Q: The target is a DUF669 domain-containing protein from a Candidatus Pacearchaeota archaeon.

Target sequence: MAEELSSIVEFSVNLKDQEPPEPLPAGKYTGVIRNAEVRESQRGTMYCAVSFHIGADQYPADYKDGSDDGTTIIYRRVGLEDNPQARYGTKRFMEAIGTPLAKKFDVSEWVGLEAALEVGHDTFEGVTRAVVDRVHPA

Starting minibinder: QFASFSREVERRFRAIERRAMRRLAGSARRQRELEALLERARAKYPKRDDMDEDEFMAILEMIADRFIRQ

Here is the predicted structure of the unmutated complex.
């Protein structure tokens, strides 16, 4: 029997008791670039914010808190300043995602490329989040 | 070393703080404890080049929520 959607919502758990879900467990995953955007840091330096999507089919068997849609993690360590250290970091990243090395490139073309991700955790003031520690060729 | 944030970050921080303090109305001690927690996070945030403003604000909300539930 189908009913019209109601504006009244009822959960099986009191919202006052709802804890934040556990983050994606640390481990190795295959990520697919969902978005890549040039951004400016708080200090005014340029970087690329890369959004990696990890499919829910990769969740460890005991990880129950993850979204059925998978997990997206933003990787912010692709520096775009024109200096040797940033250029080398960007070279390593472009090698990891399998893109040709070029003097001129468009980060939006990285969407859909795969990489192997080492996912760890970062705790800031008692709040733990999943982060990408390293990126490798898939 | 910067001692303060941009005016926008400061406004957003204070808004979160005010909302949390209203939830702790009736306990000045708990208000002071939470204020100290939030201020520690505020002091450490400028060193986090890998954390943007929206992420920081979300973390502040989680810190406050966890504290209030204790």
């Amino acid at each position: 029997m189908a009913e019209e959607l109601s504006s009244i919502v009822e959960f099986s758990v009191n919202l006052k008791d709802q804890e934040p879900p556990e983050p994606l467990p640390a481990g190795k995953y295959t990520g697919v670039i969902r978005n890549a955007e040039v951004r400016e840091s708080q200090r005014g330096t340029m970087y690329c914010a890369v959004s990696f999507h990890i499919g829910a089919d990769q969740y460890p068997a005991d990880y129950k808190d993850g979204s059925d849609d998978g997990t997206t993690i933003i990787y912010r360590r692709v520096g775009l300043e024109d200096n040797p250290q940033a250029r080398y970091g960007t070279k390593r990243f472009m090698e990891a995602i399998g893109t040709p090395l070029a003097k001129k490139f468009d980060v939006s073309e990285w969407v859909g490329l795969e990489a192997a991700l080492e996912v760890g955790h970062d705790t800031f003031e008692g709040v733990t989040r999943a982060v990408v520690d390293r990126v490798h060729p898939a | 070393q910067f001692a303060s944030f941009s005016r926008e970050v400061e406004r957003r921080f204070r808004a979160i703080e005010r909302r949390a303090m209203r939830r702790l109305a009736g306990s000045a001690r708990r208000q002071r404890e939470l204020e100290a927690l939030l201020e520690r996070a505020r002091a450490k945030y400028p060193k986090r080049d890998d954390m943007d403003e929206d992420e920081f604000m979300a973390i502040l909300e989680m810190i406050a929520d966890r504290f209030i539930r204790q």

A: All structures and binding outcomes here are computed predictions, not laboratory measurements.

Q: What does R66N do in the binder's third helix?

A: The predicted effect is neutral, so the starting design stays the running best. Arginine hydrogen-bonds to the backbone of target G126, whereas the shorter asparagine only grazes target P20. Elsewhere, binder D52 gains packing against target R76, which may offset the loss.

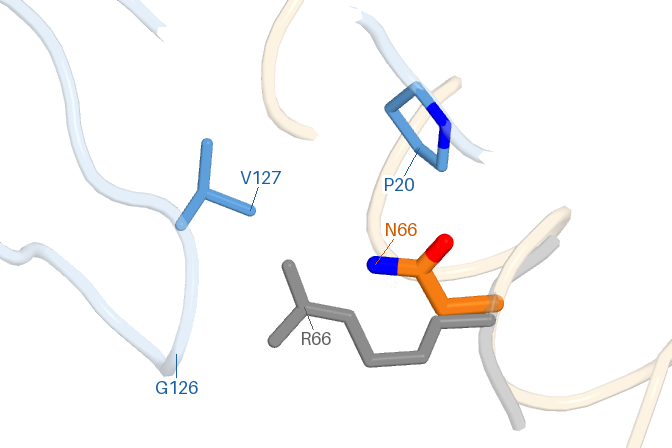
R66N, with the old side chain gray, the new one orange, and target P20, G126 and V127 blue. Only one of the repeated predictions is pictured each time, with dashes for its possible hydrogen bonds; the text follows the consensus of the predictions, so the two can differ.

Q: What about A41V, in the second helix?

A: It is computed to be unfavorable. Alanine rests against target E125, and with valine the binder cannot be placed reliably. Valine's branched side chain suits helices less well, which may contribute.

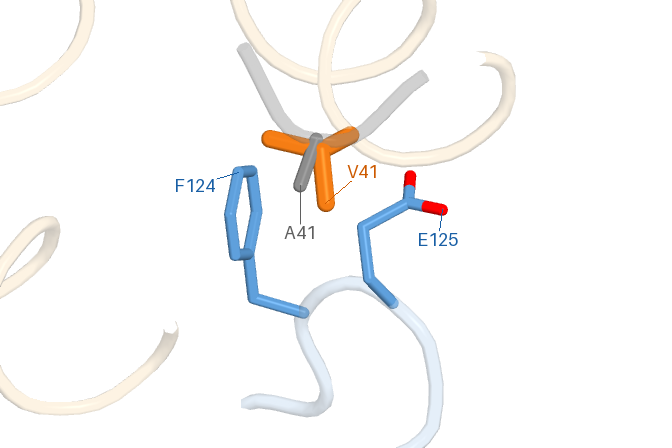
A41V laid onto the earlier design's pose, beside target F124 and E125.

Q: How does D49N+D50V fare, in the loop after that helix?

A: The predicted effect is negative. Binder D49 and D50 only brush target R43 and R76, respectively, and the candidate's binding position is uncertain. Removing negative charge near arginines could matter, but neither replacement is isolated.

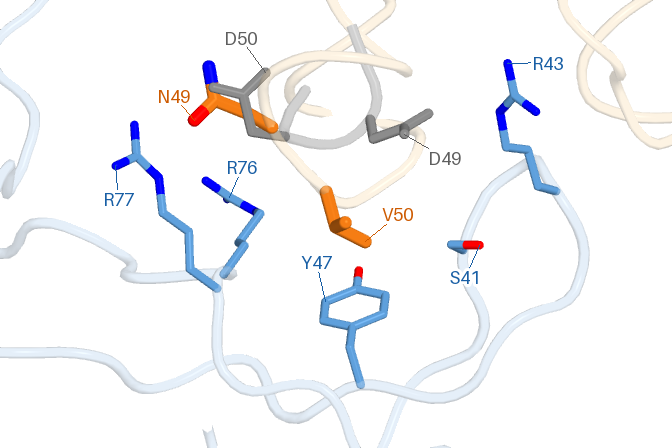
D49N+D50V with target S41, R43, Y47, R76 and R77.

Q: And Y45M, in the second helix?

A: This replacement is computed to be unfavorable. Tyrosine lies against target Q42, while methionine yields no dependable complex. A flexible chain may be a poor substitute for the flat ring.

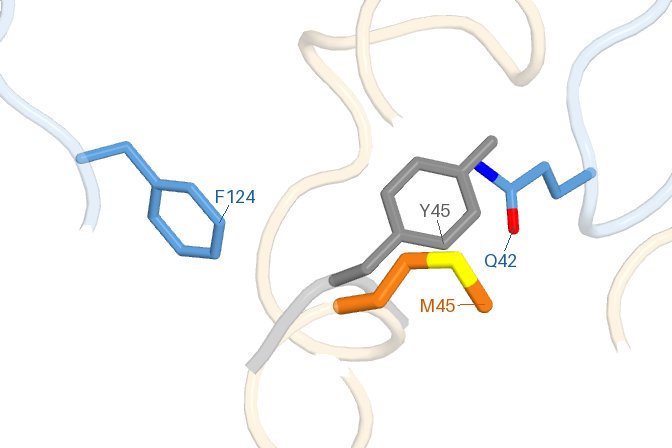
Y45M near target Q42 and F124.

Q: What happens with E55K, in the third helix?

A: Its predicted effect is negative. Glutamate forms salt bridges with target R76 and R129. Lysine would presumably be repelled by those arginines, though there is no trustworthy arrangement to inspect.

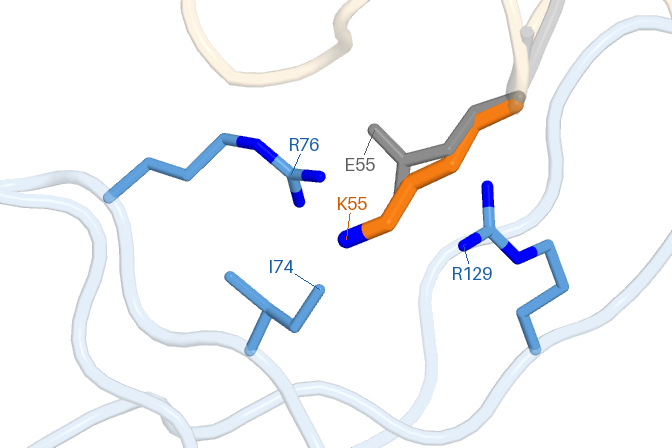
E55K laid onto the earlier design's pose, with target I74, R76 and R129.

Q: What about M62I, farther along that helix?

A: It is computed to be strongly favorable, and this candidate becomes the running best. Both side chains nestle against target P20 and V127, so the contacts alone do not explain the gain. Perhaps the less flexible isoleucine fits this hydrophobic patch while giving up less freedom of movement.

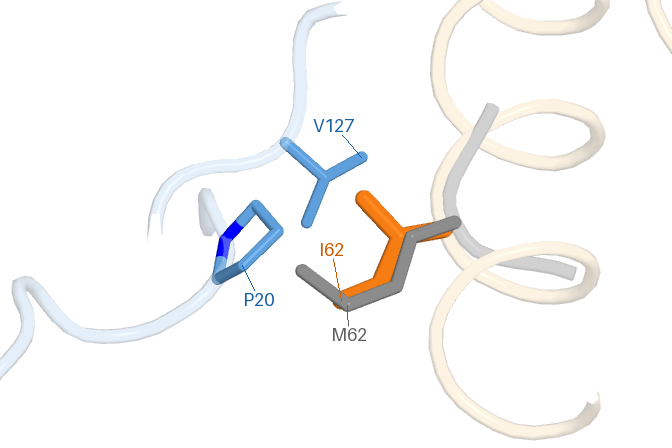
M62I beside target P20 and V127.

Q: With I62 carried forward, how does F56I fare in the same helix?

A: The predicted effect is strongly negative. Phenylalanine meets target F124, and isoleucine leaves the binder without a reliable placement. This suggests that the aromatic ring offers something beyond hydrophobicity.

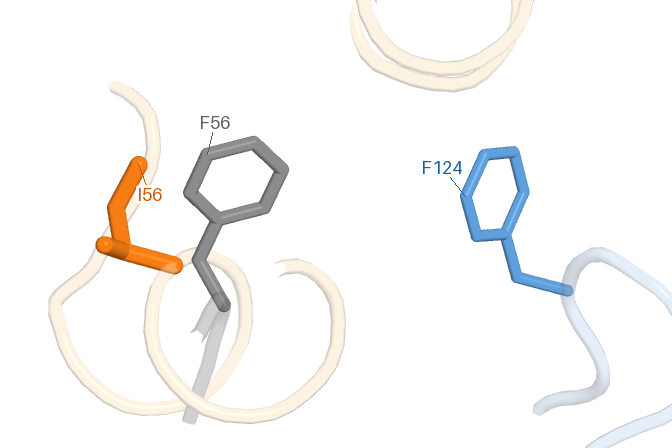
F56I beside target F124.

Q: And D50N+E55V, in the loop and third helix?

A: That pair is computed to be highly unfavorable, and its binding position is unresolved. Binder D50 only skims target R76, but E55 makes salt bridges to target R76 and R129 that valine cannot form. Their loss is a plausible cause, consistent with E55K, although D50N may contribute.

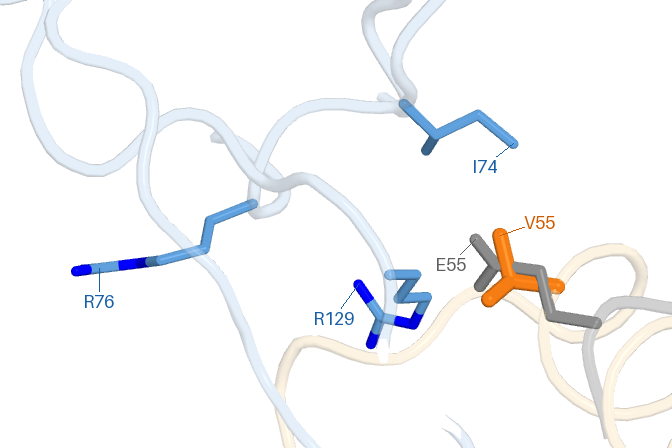
E55V with target I74, R76 and R129.

Q: What does A41V do now that I62 is present?

A: It has a large negative predicted effect. Alanine again sits against target E125, and valine again gives no credible complex. This position appears to tolerate valine poorly in either background.

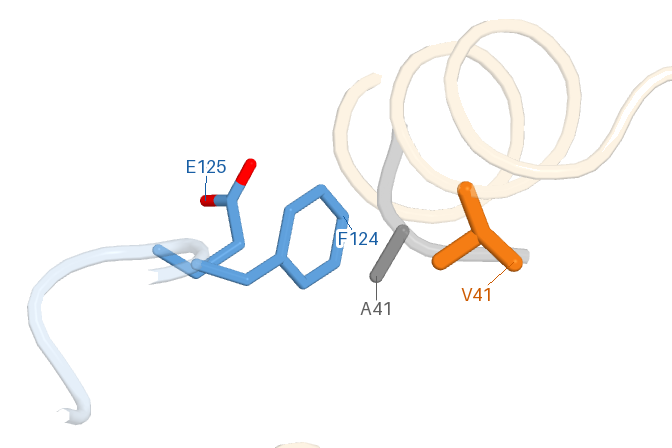
A41V near target F124 and E125.

Q: How about R48K+D50L, both in the loop?

A: Together they are computed to be very unfavorable. Lysine keeps arginine's salt bridge to target D122 and its contact with F124, but the backbone hydrogen bond to target Q42 disappears. Other changes look helpful: a like-charge approach to target R129 is gone, leucine settles against target R76 and R77, and binder I63 meets target E125. The contacts do not readily explain so large a setback.

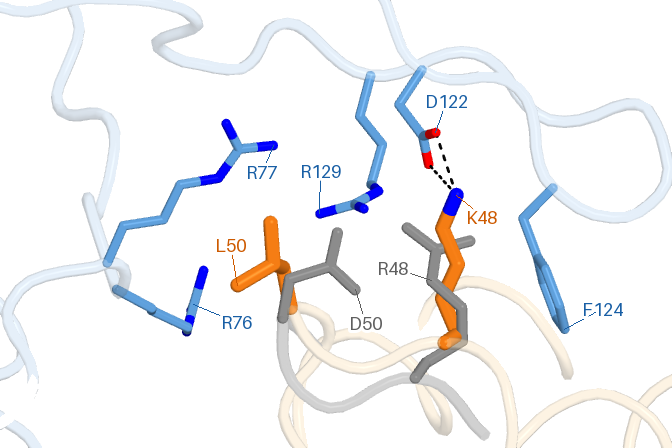
R48K+D50L among target R76, R77, D122, F124 and R129.

Q: What comes of M51W+I59D, in the loop and third helix?

A: The predicted effect is sharply negative, and the binder sits differently. Methionine touches target F124, whereas tryptophan lies against target R76 and R77. At binder position 59, aspartate keeps isoleucine's contact with target F124 but loses V127, gaining a salt bridge to target R129 while approaching the like-charged D122. Disrupted hydrophobic packing is a likely cause, and either replacement could be responsible.

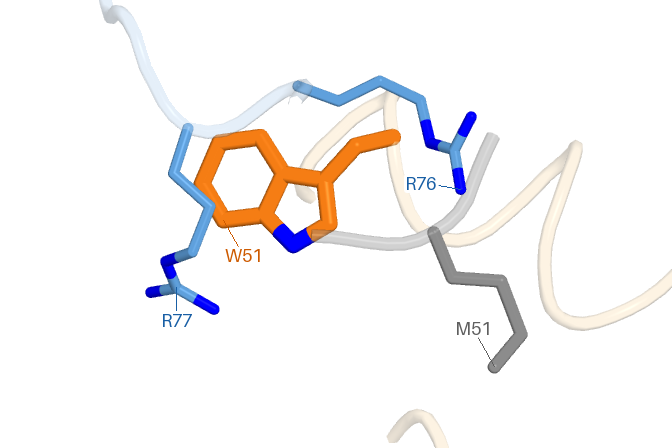
M51W beside target R76 and R77, with the old binder laid onto the new pose.

Q: And A41L+I63K, in the second and third helices?

A: This candidate is computed to be strongly unfavorable. Leucine preserves alanine's contact with target E125. Lysine presses against target E125 and V127, which isoleucine hardly reaches, and hydrogen-bonds to the E125 backbone. Target E19 gains a salt bridge from binder R66, but also a like-charged neighbor in binder D65. Binder F56 loses its packing with target F124, which may outweigh the additions.

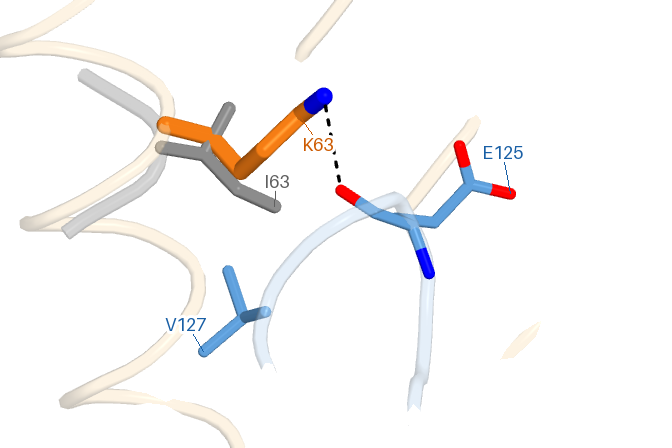
I63K with target E125 and V127.

Q: What about R40G+I59L, in those same helices?

A: The predicted effect is negative and large, with no dependable placement. Glycine cannot reproduce arginine's packing and salt bridge with target E125, and may loosen the helix. Leucine reshapes a side chain that contacts target F124 and V127. Their contributions cannot be separated.

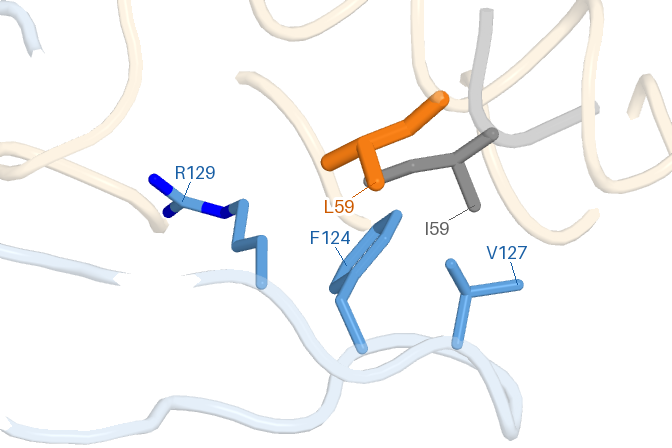
I59L near target F124, V127 and R129.

Q: How does Y45R+I62T fare?

A: It is computed to be highly unfavorable. Binder position 45 still touches target Q42 but loses its backbone hydrogen bond there. At position 62, the smaller, more polar threonine retains target V127 but loses P20. Either loss could matter.

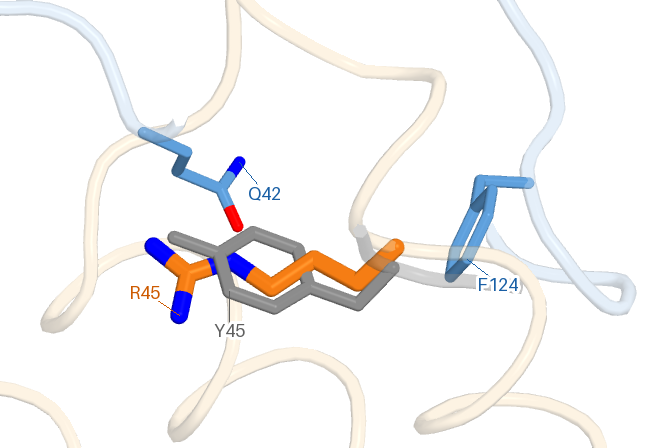
Y45R beside target Q42 and F124.

Q: What does R66M do?

A: Its predicted effect is strongly negative. Methionine gives up the hydrogen bond to the target G126 backbone and only brushes G126 and V127. Yet R66N loses that bond with little consequence in the starting design, so the bond alone is no explanation. Polarity or the changed background may make the difference.

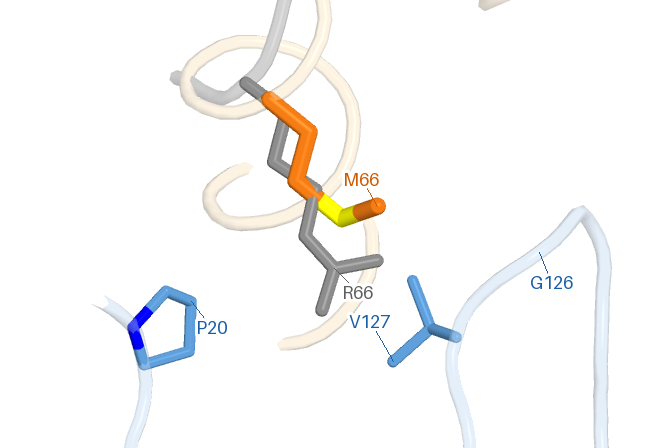
R66M with target P20, G126 and V127.

Q: And S4R+D52E, in the first helix and the loop?

A: The pair is computed to be favorable, and both replacements enter the running best. Glutamate keeps aspartate's salt bridges to target R39 and R76, adding a hydrogen bond to target Y47 and packing with I74. Its longer reach plausibly helps. Neither residue at binder position 4 contacts the target steadily, but S4R cannot be ruled out as a contributor.

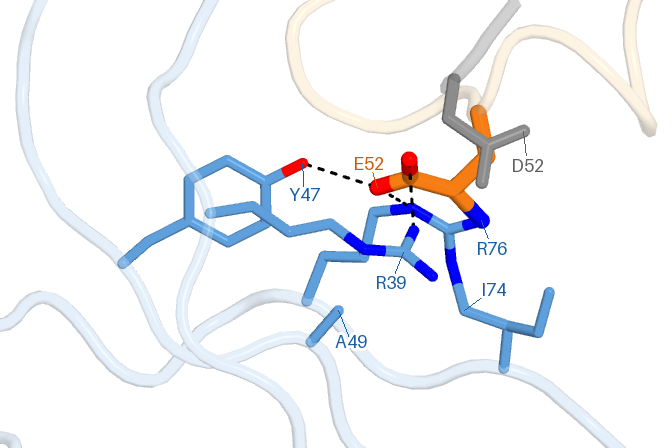
D52E among target R39, Y47, A49, I74 and R76.

Q: What about P46L, in the second helix?

A: It is computed to make little difference, so proline stays. Both residues make only glancing contact with target Q42. Binder I63 gains contact with target E125, and binder D50 no longer sits near the like-charged target D122, without evident benefit.

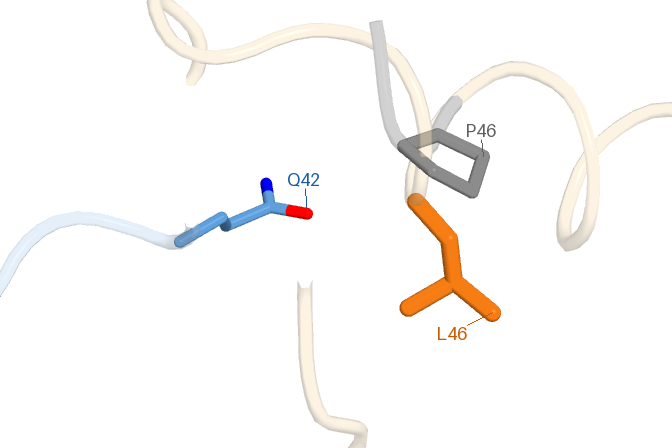
P46L near target Q42.

Q: How does F2E fare, in the first helix?

A: The predicted effect is positive, making this the running best. Phenylalanine leans on target Q42, which glutamate scarcely reaches, while binder D49 gains a backbone hydrogen bond to target R77. The local contacts do not explain the improvement, which may be indirect.

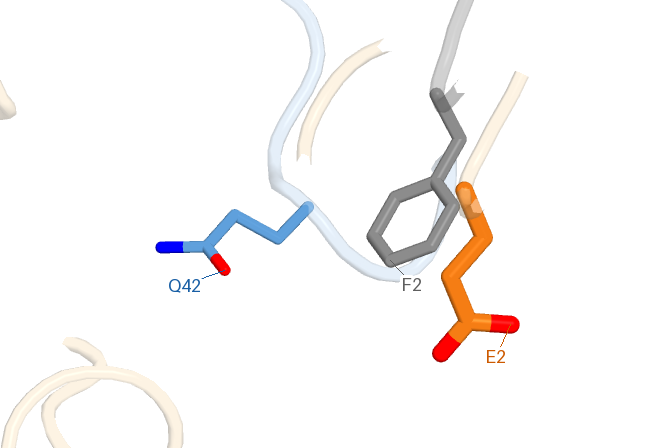
F2E beside target Q42.

Q: Which design is best overall?

A: The one carrying F2E+S4R+D52E+M62I, which is computed to be far more favorable than the start.

Its sequence: QEARFSREVERRFRAIERRAMRRLAGSARRQRELEALLERARAKYPKRDDMEEDEFMAILEIIADRFIRQ

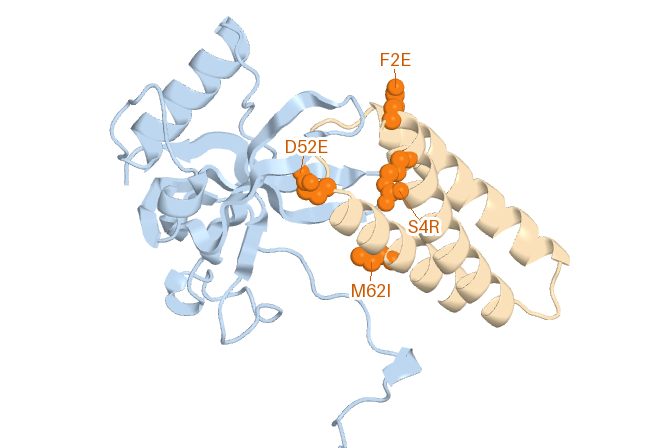
The final complex, with the target pale blue, the binder pale orange, and the side chains of F2E+S4R+D52E+M62I as orange spheres.

Q: What does this target want from a binder?

A: The predictions favor a hydrophobic center: binder M51, an aromatic F56 and I59 against target F124, with I59 also reaching target V127. Isoleucine at binder position 62, against target P20 and V127, gives the clearest gain from a single replacement.

Around that center, they favor complementary charges. In the final model, binder D49 pairs with target R43, E55 with target R129, and E52 with target R39 and R77 while hydrogen-bonding to Y47. Among the binder's basic residues, R40 and K44 pair with target E125, R48 with target D122, and R69 with target E19, while R66 reaches the target G126 backbone. Binder F5 adds packing along target E40, S41 and Q42.

The predictions also favor keeping the binder's small A41 and aromatic Y45. They argue against reversing the charge at 55, trading the ring at 56 for isoleucine, or placing methionine at 66. Less certainly, because those replacements come in pairs, they disfavor stripping acids from the loop or making positions 59 and 62 polar. Added contacts alone do not ensure better predicted binding.